Designing a minibinder against an Actinomycetota glutaredoxin

This site on a glutaredoxin from Actinomycetota posed a problem of mixed chemistry. Prolines, aromatic rings and aliphatic side chains shared the surface with several arginines, so a binder had to cover nonpolar groups while leaving the charged ones either solvated or paired. The structures and binding outcomes described here all came from computational prediction, and none was measured.

The target sequence was: MAESEGGEAVFYWRPGCPFCHVLDAGLRRAGVEVTRVDIWADPRAAAEVRSITGGDETVPTVVVGGSAMVNPSTSQVVAAVREHAPHLLRATEETSGGDRGGSRSWLARLLGG

The starting design, a helical minibinder of 86 residues, was: QNASYSEEDEEAIYRLYKALAIYYMNFGGGRRRKSERLRRAIREALVRIARGNRRAAEALRRYAETIRYYDPDMLEFVEEVLREVQ

Computed backbone of the complex, before any changes:
């Protein structure tokens, strides 16, 4: 019913954007299948991002089945994929066990300084 | 998918980019921030991550090349880390 947009996930990014690299790494760990599009290499993709954001080229930006997210977390993308394009999640992968709280605690300590 | 990263590799790369993003948020924009304690902590974390995981070290070197000609302040910091990683 809601899969009229071709049922894919598009991840807009640019070289050197640290937030883009964080999301990319998170999506790889989560087993989410996405099409990665470099907006600096593709002017049409940059224009698409501007239409989503209302005029700027803010990345990372992810579109899942017509639902657009600006600067989302991995969890937000996974939730959107589960809702709108579940076939993009690896059926044999268990992503919930791969993100341990321990790895986040050292980052929190780093930031807490 | 041809690149075969372990779960350990993926986590190290994730941590690397989180530390870089935190640096960028606090010290980007051309003006020096006064939190030398935070800057040192980020540098030390990046060095440990890169020394402890070959794929993370490769990612950091690749990131330096990616930003070489458009973000000189960020590049200076990343190269400082890379010199220490050895």
């Amino acid at each position: 019913m809601a899969e009229s947009e071709g049922g894919e996930a598009v991840f807009y990014w640019r070289p050197g954007c640290p937030f883009c690299h964080v999301l990319d790494a998170g999506l790889r760990r989560a087993g989410v299948e996405v099409t990665r599009v470099d907006i600096w290499a593709d002017p049409r993709a940059a224009a698409e991002v501007r239409s989503i954001t209302g005029g700027d080229e803010t990345v990372p930006t992810v579109v899942v089945g017509g639902s657009a997210m600006v600067n989302p977390s991995t969890s937000q993308v996974v939730a959107a994929v589960r809702e709108h394009a579940p076939h993009l999640l690896r059926a044999t992968e268990e992503t919930s066990g791969g993100d341990r709280g321990g790895s986040r605690s050292w980052l929190a300590r780093l930031l807490g300084g | 998918q041809n690149a075969s990263y372990s779960e350990e590799d993926e986590e190290a790369i994730y941590r690397l980019y989180k530390a870089l993003a935190i640096y960028y948020m606090n010290f980007g924009g051309g003006r020096r921030r006064k939190s030398e304690r935070l800057r040192r902590a980020i540098r030390e974390a990046l060095v440990r991550i890169a020394r402890g995981n070959r794929r993370a070290a490769e990612a950091l070197r690749r990131y330096a090349e990616t930003i070489r000609y458009y973000d000189p302040d960020m590049l200076e910091f990343v190269e400082e880390v890379l010199r220490e990683v050895q």

In the starting model, the binder's first helix laid Tyr14, Tyr17, Lys18, Ala21, Tyr24 and Met25 along the target helix spanning Pro18 to Ala25. Its second helix met target Leu110, while its third helix and the following loop reached target Pro15, Gly16, His21 and Trp40. Each trial was made on the running best, initially this design.

Trial 1 made Tyr70Ile in that binder loop, where the tyrosine rested against target Trp40. Relative to the running best, the mutation strengthened the predicted association, and it was kept. Isoleucine retained the contact and also reached target Pro15, which suggested that a compact, branched side chain fitted this nonpolar corner better than a phenol ring.

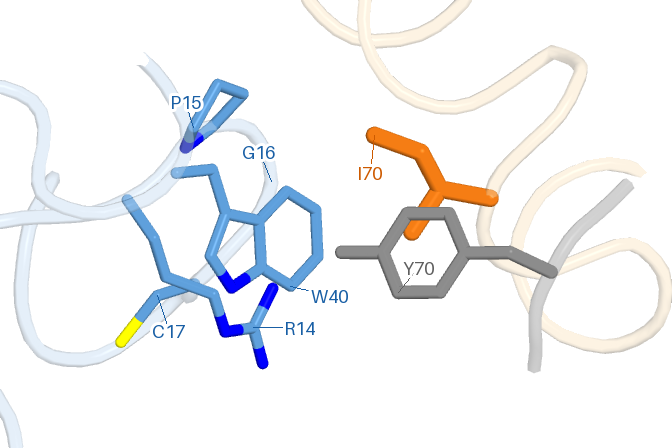
Tyr70Ile, with the old side chain in gray, the new one in orange, and target residues, including Pro15 and Trp40, in blue. Each close-up shows one of several predicted models, with close polar atoms joined by dashes; a bond that most other predictions lack is treated as absent in the text.

Trial 2 combined Glu11Asp and Ala21Met in the first helix with Thr66Leu in the third. Glu11 had formed a salt bridge with target Arg29, Ala21 had touched target Pro18 and Phe19, and Thr66 had leaned on target Pro15. The set made for a worse predicted binder and was dropped. Methionine added target Val22, but aspartate only grazed Arg29, and leucine left Pro15 for a marginal contact with target His21. Those losses may have outweighed the added packing, though no single mutation could be blamed.

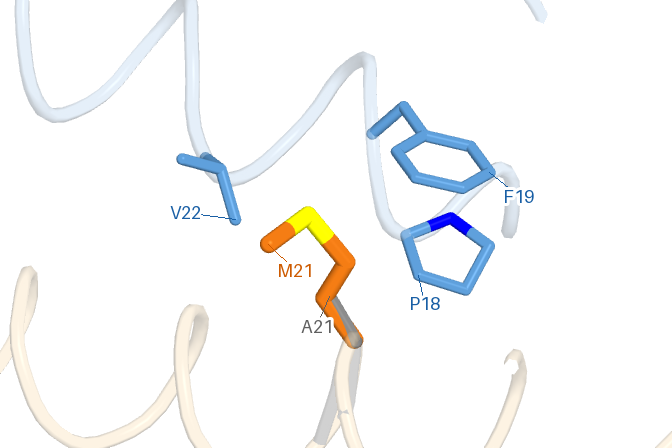
Ala21Met near target Pro18, Phe19 and Val22, with the old binder superimposed on the new pose.

Trial 3 made Tyr17Ile in the first helix, where the ring lay against target His21 and Val22. As a result, predicted affinity fell sharply, and the tyrosine stayed. The variant could not be placed reliably on the target, so its contacts were unknown. A short, branched side chain probably could not cover the surface that the ring had spanned.

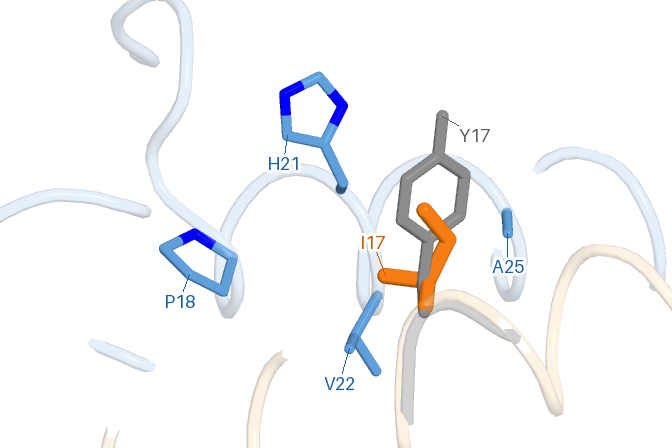
Tyr17Ile near target His21 and Val22, with the variant superimposed on the earlier pose.

Trial 4 paired Tyr24His with Ala57Leu. Tyr24 had covered target Pro18 and Phe19, whereas Ala57, in the third helix, had no lasting contact. The pair weakened the modelled association and was discarded. Histidine kept Pro18 but lost Phe19, and leucine found no partner on the target. The lost aromatic contact may have mattered in this setting, or the larger leucine may have disturbed the binder itself.

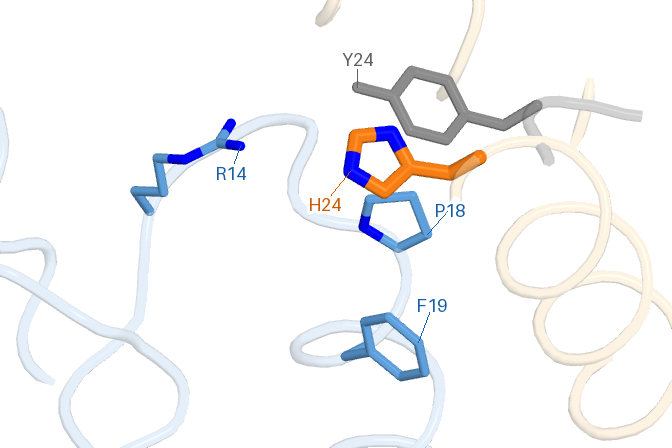
Tyr24His beside target Arg14, Pro18 and Phe19.

Trial 5 combined Glu11Asp with Ala41Met. Glu11 was paired with target Arg29, and Ala41, in the second helix, had no consistent contact in the running best. These mutations made for a better predicted binder, and both were carried forward. This time the shorter aspartate preserved the salt bridge, while methionine did not engage the target. The contacts therefore did not explain the gain.

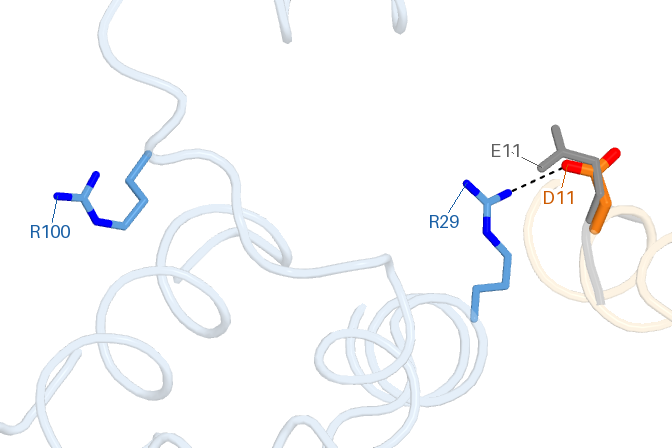
Glu11Asp beside target Arg29 and Arg100.

Trial 6 made Ile70Tyr, at the contact with target Trp40, together with Val78Ile, at a fourth-helix position outside the interface. Computed affinity decreased, and neither was kept. Tyrosine still touched Trp40, and Ile78 remained uninvolved. The result agreed with the preference for isoleucine in trial 1, although the contacts offered no explanation and Val78Ile could have contributed.

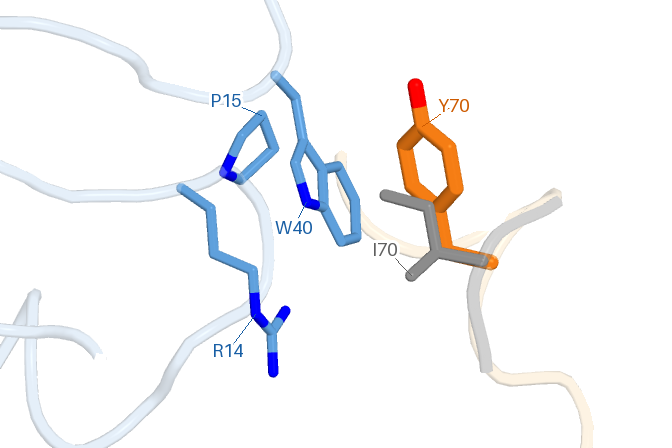
Ile70Tyr beside target Arg14, Pro15 and Trp40.

Trial 7 joined Asn2Asp, in the binder's N-terminal loop and without a regular target partner, to Tyr17Ile, at the ring lying on target His21 and Val22. Relative to the running best, the pair greatly weakened the predicted association and was dropped. Again no dependable bound arrangement emerged. Tyr17Ile had done the same alone, making it the likely cause.

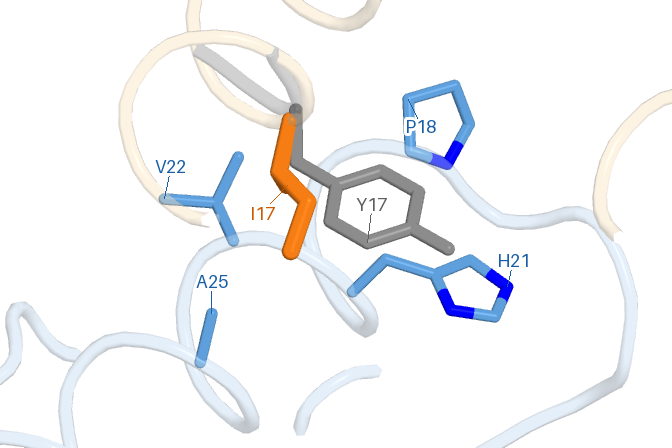
Tyr17Ile overlaid on the earlier pose, with target Pro18, His21, Val22 and Ala25.

Trial 8 made Arg43Lys in the second helix, where the arginine had no persistent contact with the target. It made for an essentially unchanged binder in the prediction and was not adopted. Lysine found no partner either, and exchanging one positive side chain for another outside the interface presumably mattered little.

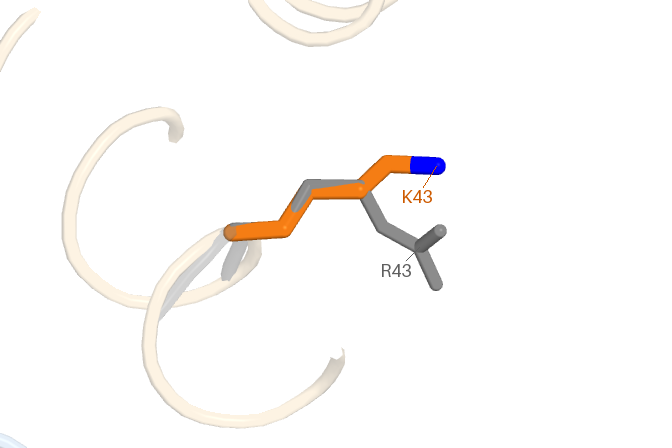
Arg43Lys, with the old binder superimposed on the new pose and no target residue near enough to draw.

Trial 9 combined Arg15Glu in the first helix with Met41Val in the second, replacing residues that had no steady hold on the target. Predicted affinity increased, and both mutations were kept. The binder shifted its pose, with Val41 settling against target Leu110 and Glu15 just brushing target Trp106. Binder Ala19 and Ala45 also came against that tryptophan, although binder Arg48 now lay near the similarly charged target Arg109. The new nonpolar packing plausibly outweighed that repulsion, and the charge reversal may have suited this arginine-rich region, but the mutations' effects could not be separated.

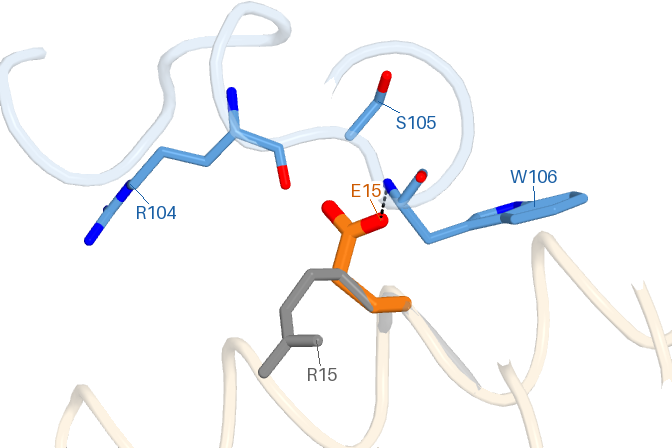
Arg15Glu near target Arg104, Ser105 and Trp106, with the old binder superimposed on the new pose.

Trial 10 brought together Leu20Ile, Tyr24His and Arg43Lys. In the first helix, Leu20 had skimmed target Pro18 and Tyr24 had covered target Pro18 and Phe19, while Arg43 lay outside the interface. The set strengthened the modelled association and became the running best. Each new residue behaved much like its predecessor, with histidine now holding Phe19, unlike in trial 4. Elsewhere, binder Lys18, Ala21 and Ile70 lost their respective contacts with target Val22, Pro18 and Pro15. Nothing in these contacts accounted for the improvement.

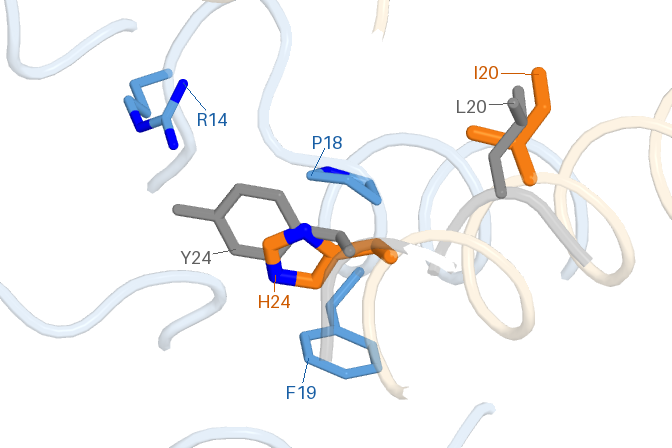
Tyr24His and Leu20Ile beside target Arg14, Pro18 and Phe19.

Trial 11 made Val41Arg, at the contact with target Leu110, and Ile67Met, where the third helix rested on target Gly16. The pair made for a far worse predicted binder and was discarded. Methionine kept Gly16, but arginine moved to target Leu111. Binder Leu38 lost target Leu110, binder His24 lost target Phe19, and binder Asp11 lost its salt bridge to target Arg100. A long, charged side chain may have disrupted the nonpolar patch, though a cost from methionine could not be excluded.

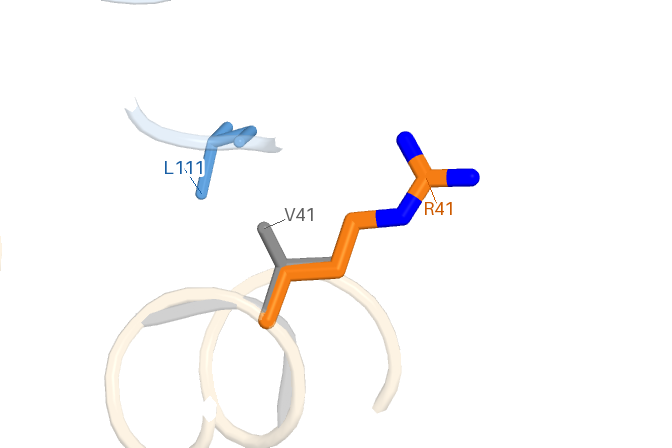
Val41Arg near target Leu111, with the old binder superimposed on the new pose.

Trial 12 paired Asp11Gly with Arg48Pro. Asp11 had formed salt bridges with target Arg29 and Arg100, and Arg48, in the second helix, had sat close to target Arg109. Computed affinity decreased, so the running best stood. Proline removed the like-charge encounter, but glycine gave up the salt bridges and scarcely reached Arg29. Both replacements also tend to destabilize helices, which may have added to the cost.

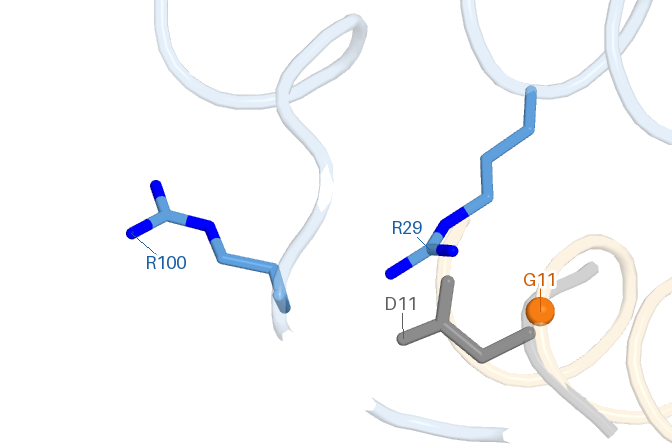
Asp11Gly beside target Arg29 and Arg100.

Trial 13 combined Ala21Val with Arg37Thr. Ala21 had touched target Phe19, and Arg37, in the second helix, had donated a hydrogen bond to the backbone of target Gly113. The pair did not appreciably alter the predicted association and was not kept. Valine added target Pro18 and Val22, and binder Tyr14 and Lys18 also gained Val22, but threonine lost the hydrogen bond. The gains and the loss may have cancelled.

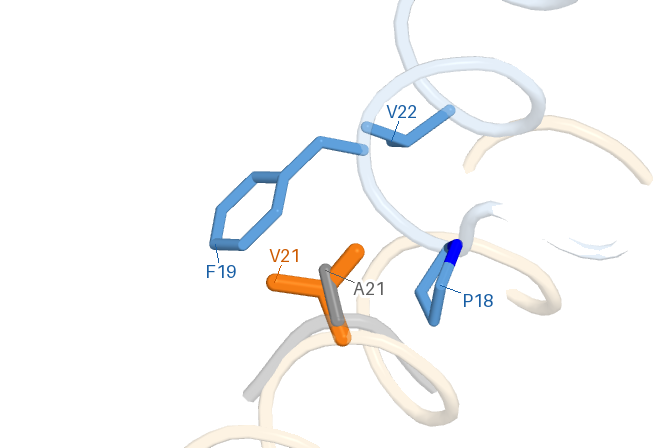
Ala21Val beside target Pro18, Phe19 and Val22.

Trial 14 made Tyr17Thr, replacing the ring that lay on target His21 and Val22. This made for a much worse binder in the prediction, and the tyrosine was retained. Threonine still touched those residues. Binder Glu15 and Ile70 gained packing against target Trp106 and Pro15, respectively, while binder His24 lost target Phe19. Taken with the isoleucine variants, this suggested that position 17 depended on the ring's broad surface, or tolerated beta-branched side chains poorly.

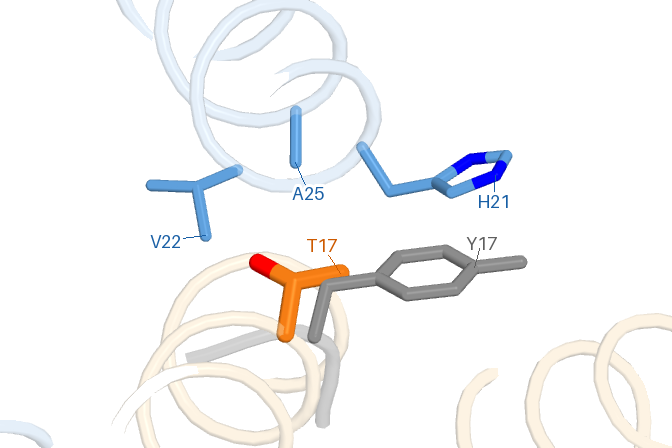
Tyr17Thr beside target His21, Val22 and Ala25.

Trial 15 made Asp11Pro, at the carboxylate bridging target Arg29 and Arg100. Predicted affinity dropped steeply, and the aspartate stayed. Proline made only glancing contact with Arg29, although binder Lys18 and Ile20 gained packing on target Val22 and Pro18, respectively. The likely costs were the lost charge pairing and a helix strained by proline, which cannot donate a backbone hydrogen bond.

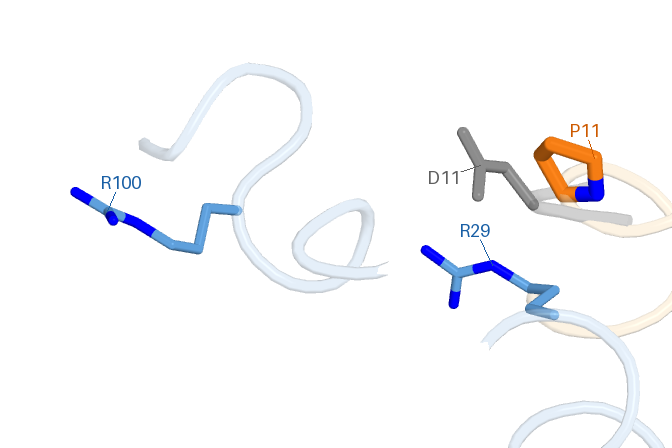
Asp11Pro beside target Arg29 and Arg100.

Trial 16 made Tyr14His in the first helix, where the tyrosine lay across target Ala25, Gly26 and Arg29. Relative to the running best, it greatly weakened the modelled association and was dropped. Histidine kept Ala25 and Gly26 and picked up target Val22, but no longer reached Arg29. The smaller, more polar ring probably covered this shallow stretch of helix less well.

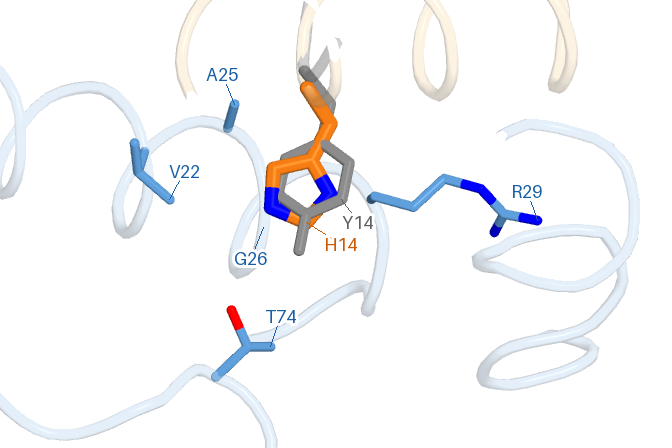
Tyr14His beside target Val22, Ala25, Gly26, Arg29 and Thr74.

The best design overall was the one from trial 10, which differed from the start by Glu11Asp, Arg15Glu, Leu20Ile, Tyr24His, Ala41Val, Arg43Lys and Tyr70Ile. It was predicted to bind far better than the starting design, and its interface was modelled with confidence.

Its sequence was: QNASYSEEDEDAIYELYKAIAIYHMNFGGGRRRKSERLRRVIKEALVRIARGNRRAAEALRRYAETIRYIDPDMLEFVEEVLREVQ

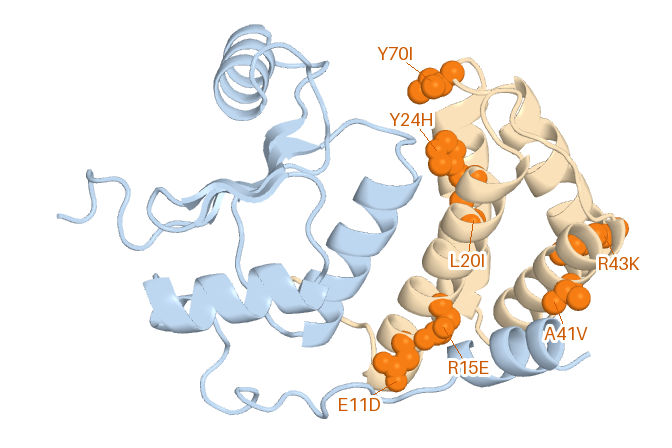
The final complex, with the target in pale blue, the binder in pale orange, and side chains that differ from the start as orange spheres.

Against this target, the predictions favored a first helix with large aromatic side chains at binder positions 14 and 17, where tyrosines covered the target helix from His21 to Arg29. They also favored an acidic residue at position 11, with aspartate reaching target Arg29 and Arg100. Binder Ala21, His24 and Met25 surrounded target Phe19, though the value of the histidine itself was never isolated.

On either side, the favored design relied largely on nonpolar packing. Isoleucine was preferred to tyrosine at binder position 70, beside target Trp40, with binder Tyr63, Thr66 and Ile67 holding the target's Pro15 and Gly16 loop. Binder Leu38 and Val41 met target Leu110, and binder Ala19, Ile22 and Ala45 met target Trp106, although most of these positions were never varied. The predictions argued against shrinking the tyrosine at 14 or 17 and against proline at 11. Less certainly, because they came in combinations, they also disfavored glycine at 11, proline at 48 and arginine in the nonpolar patch at 41.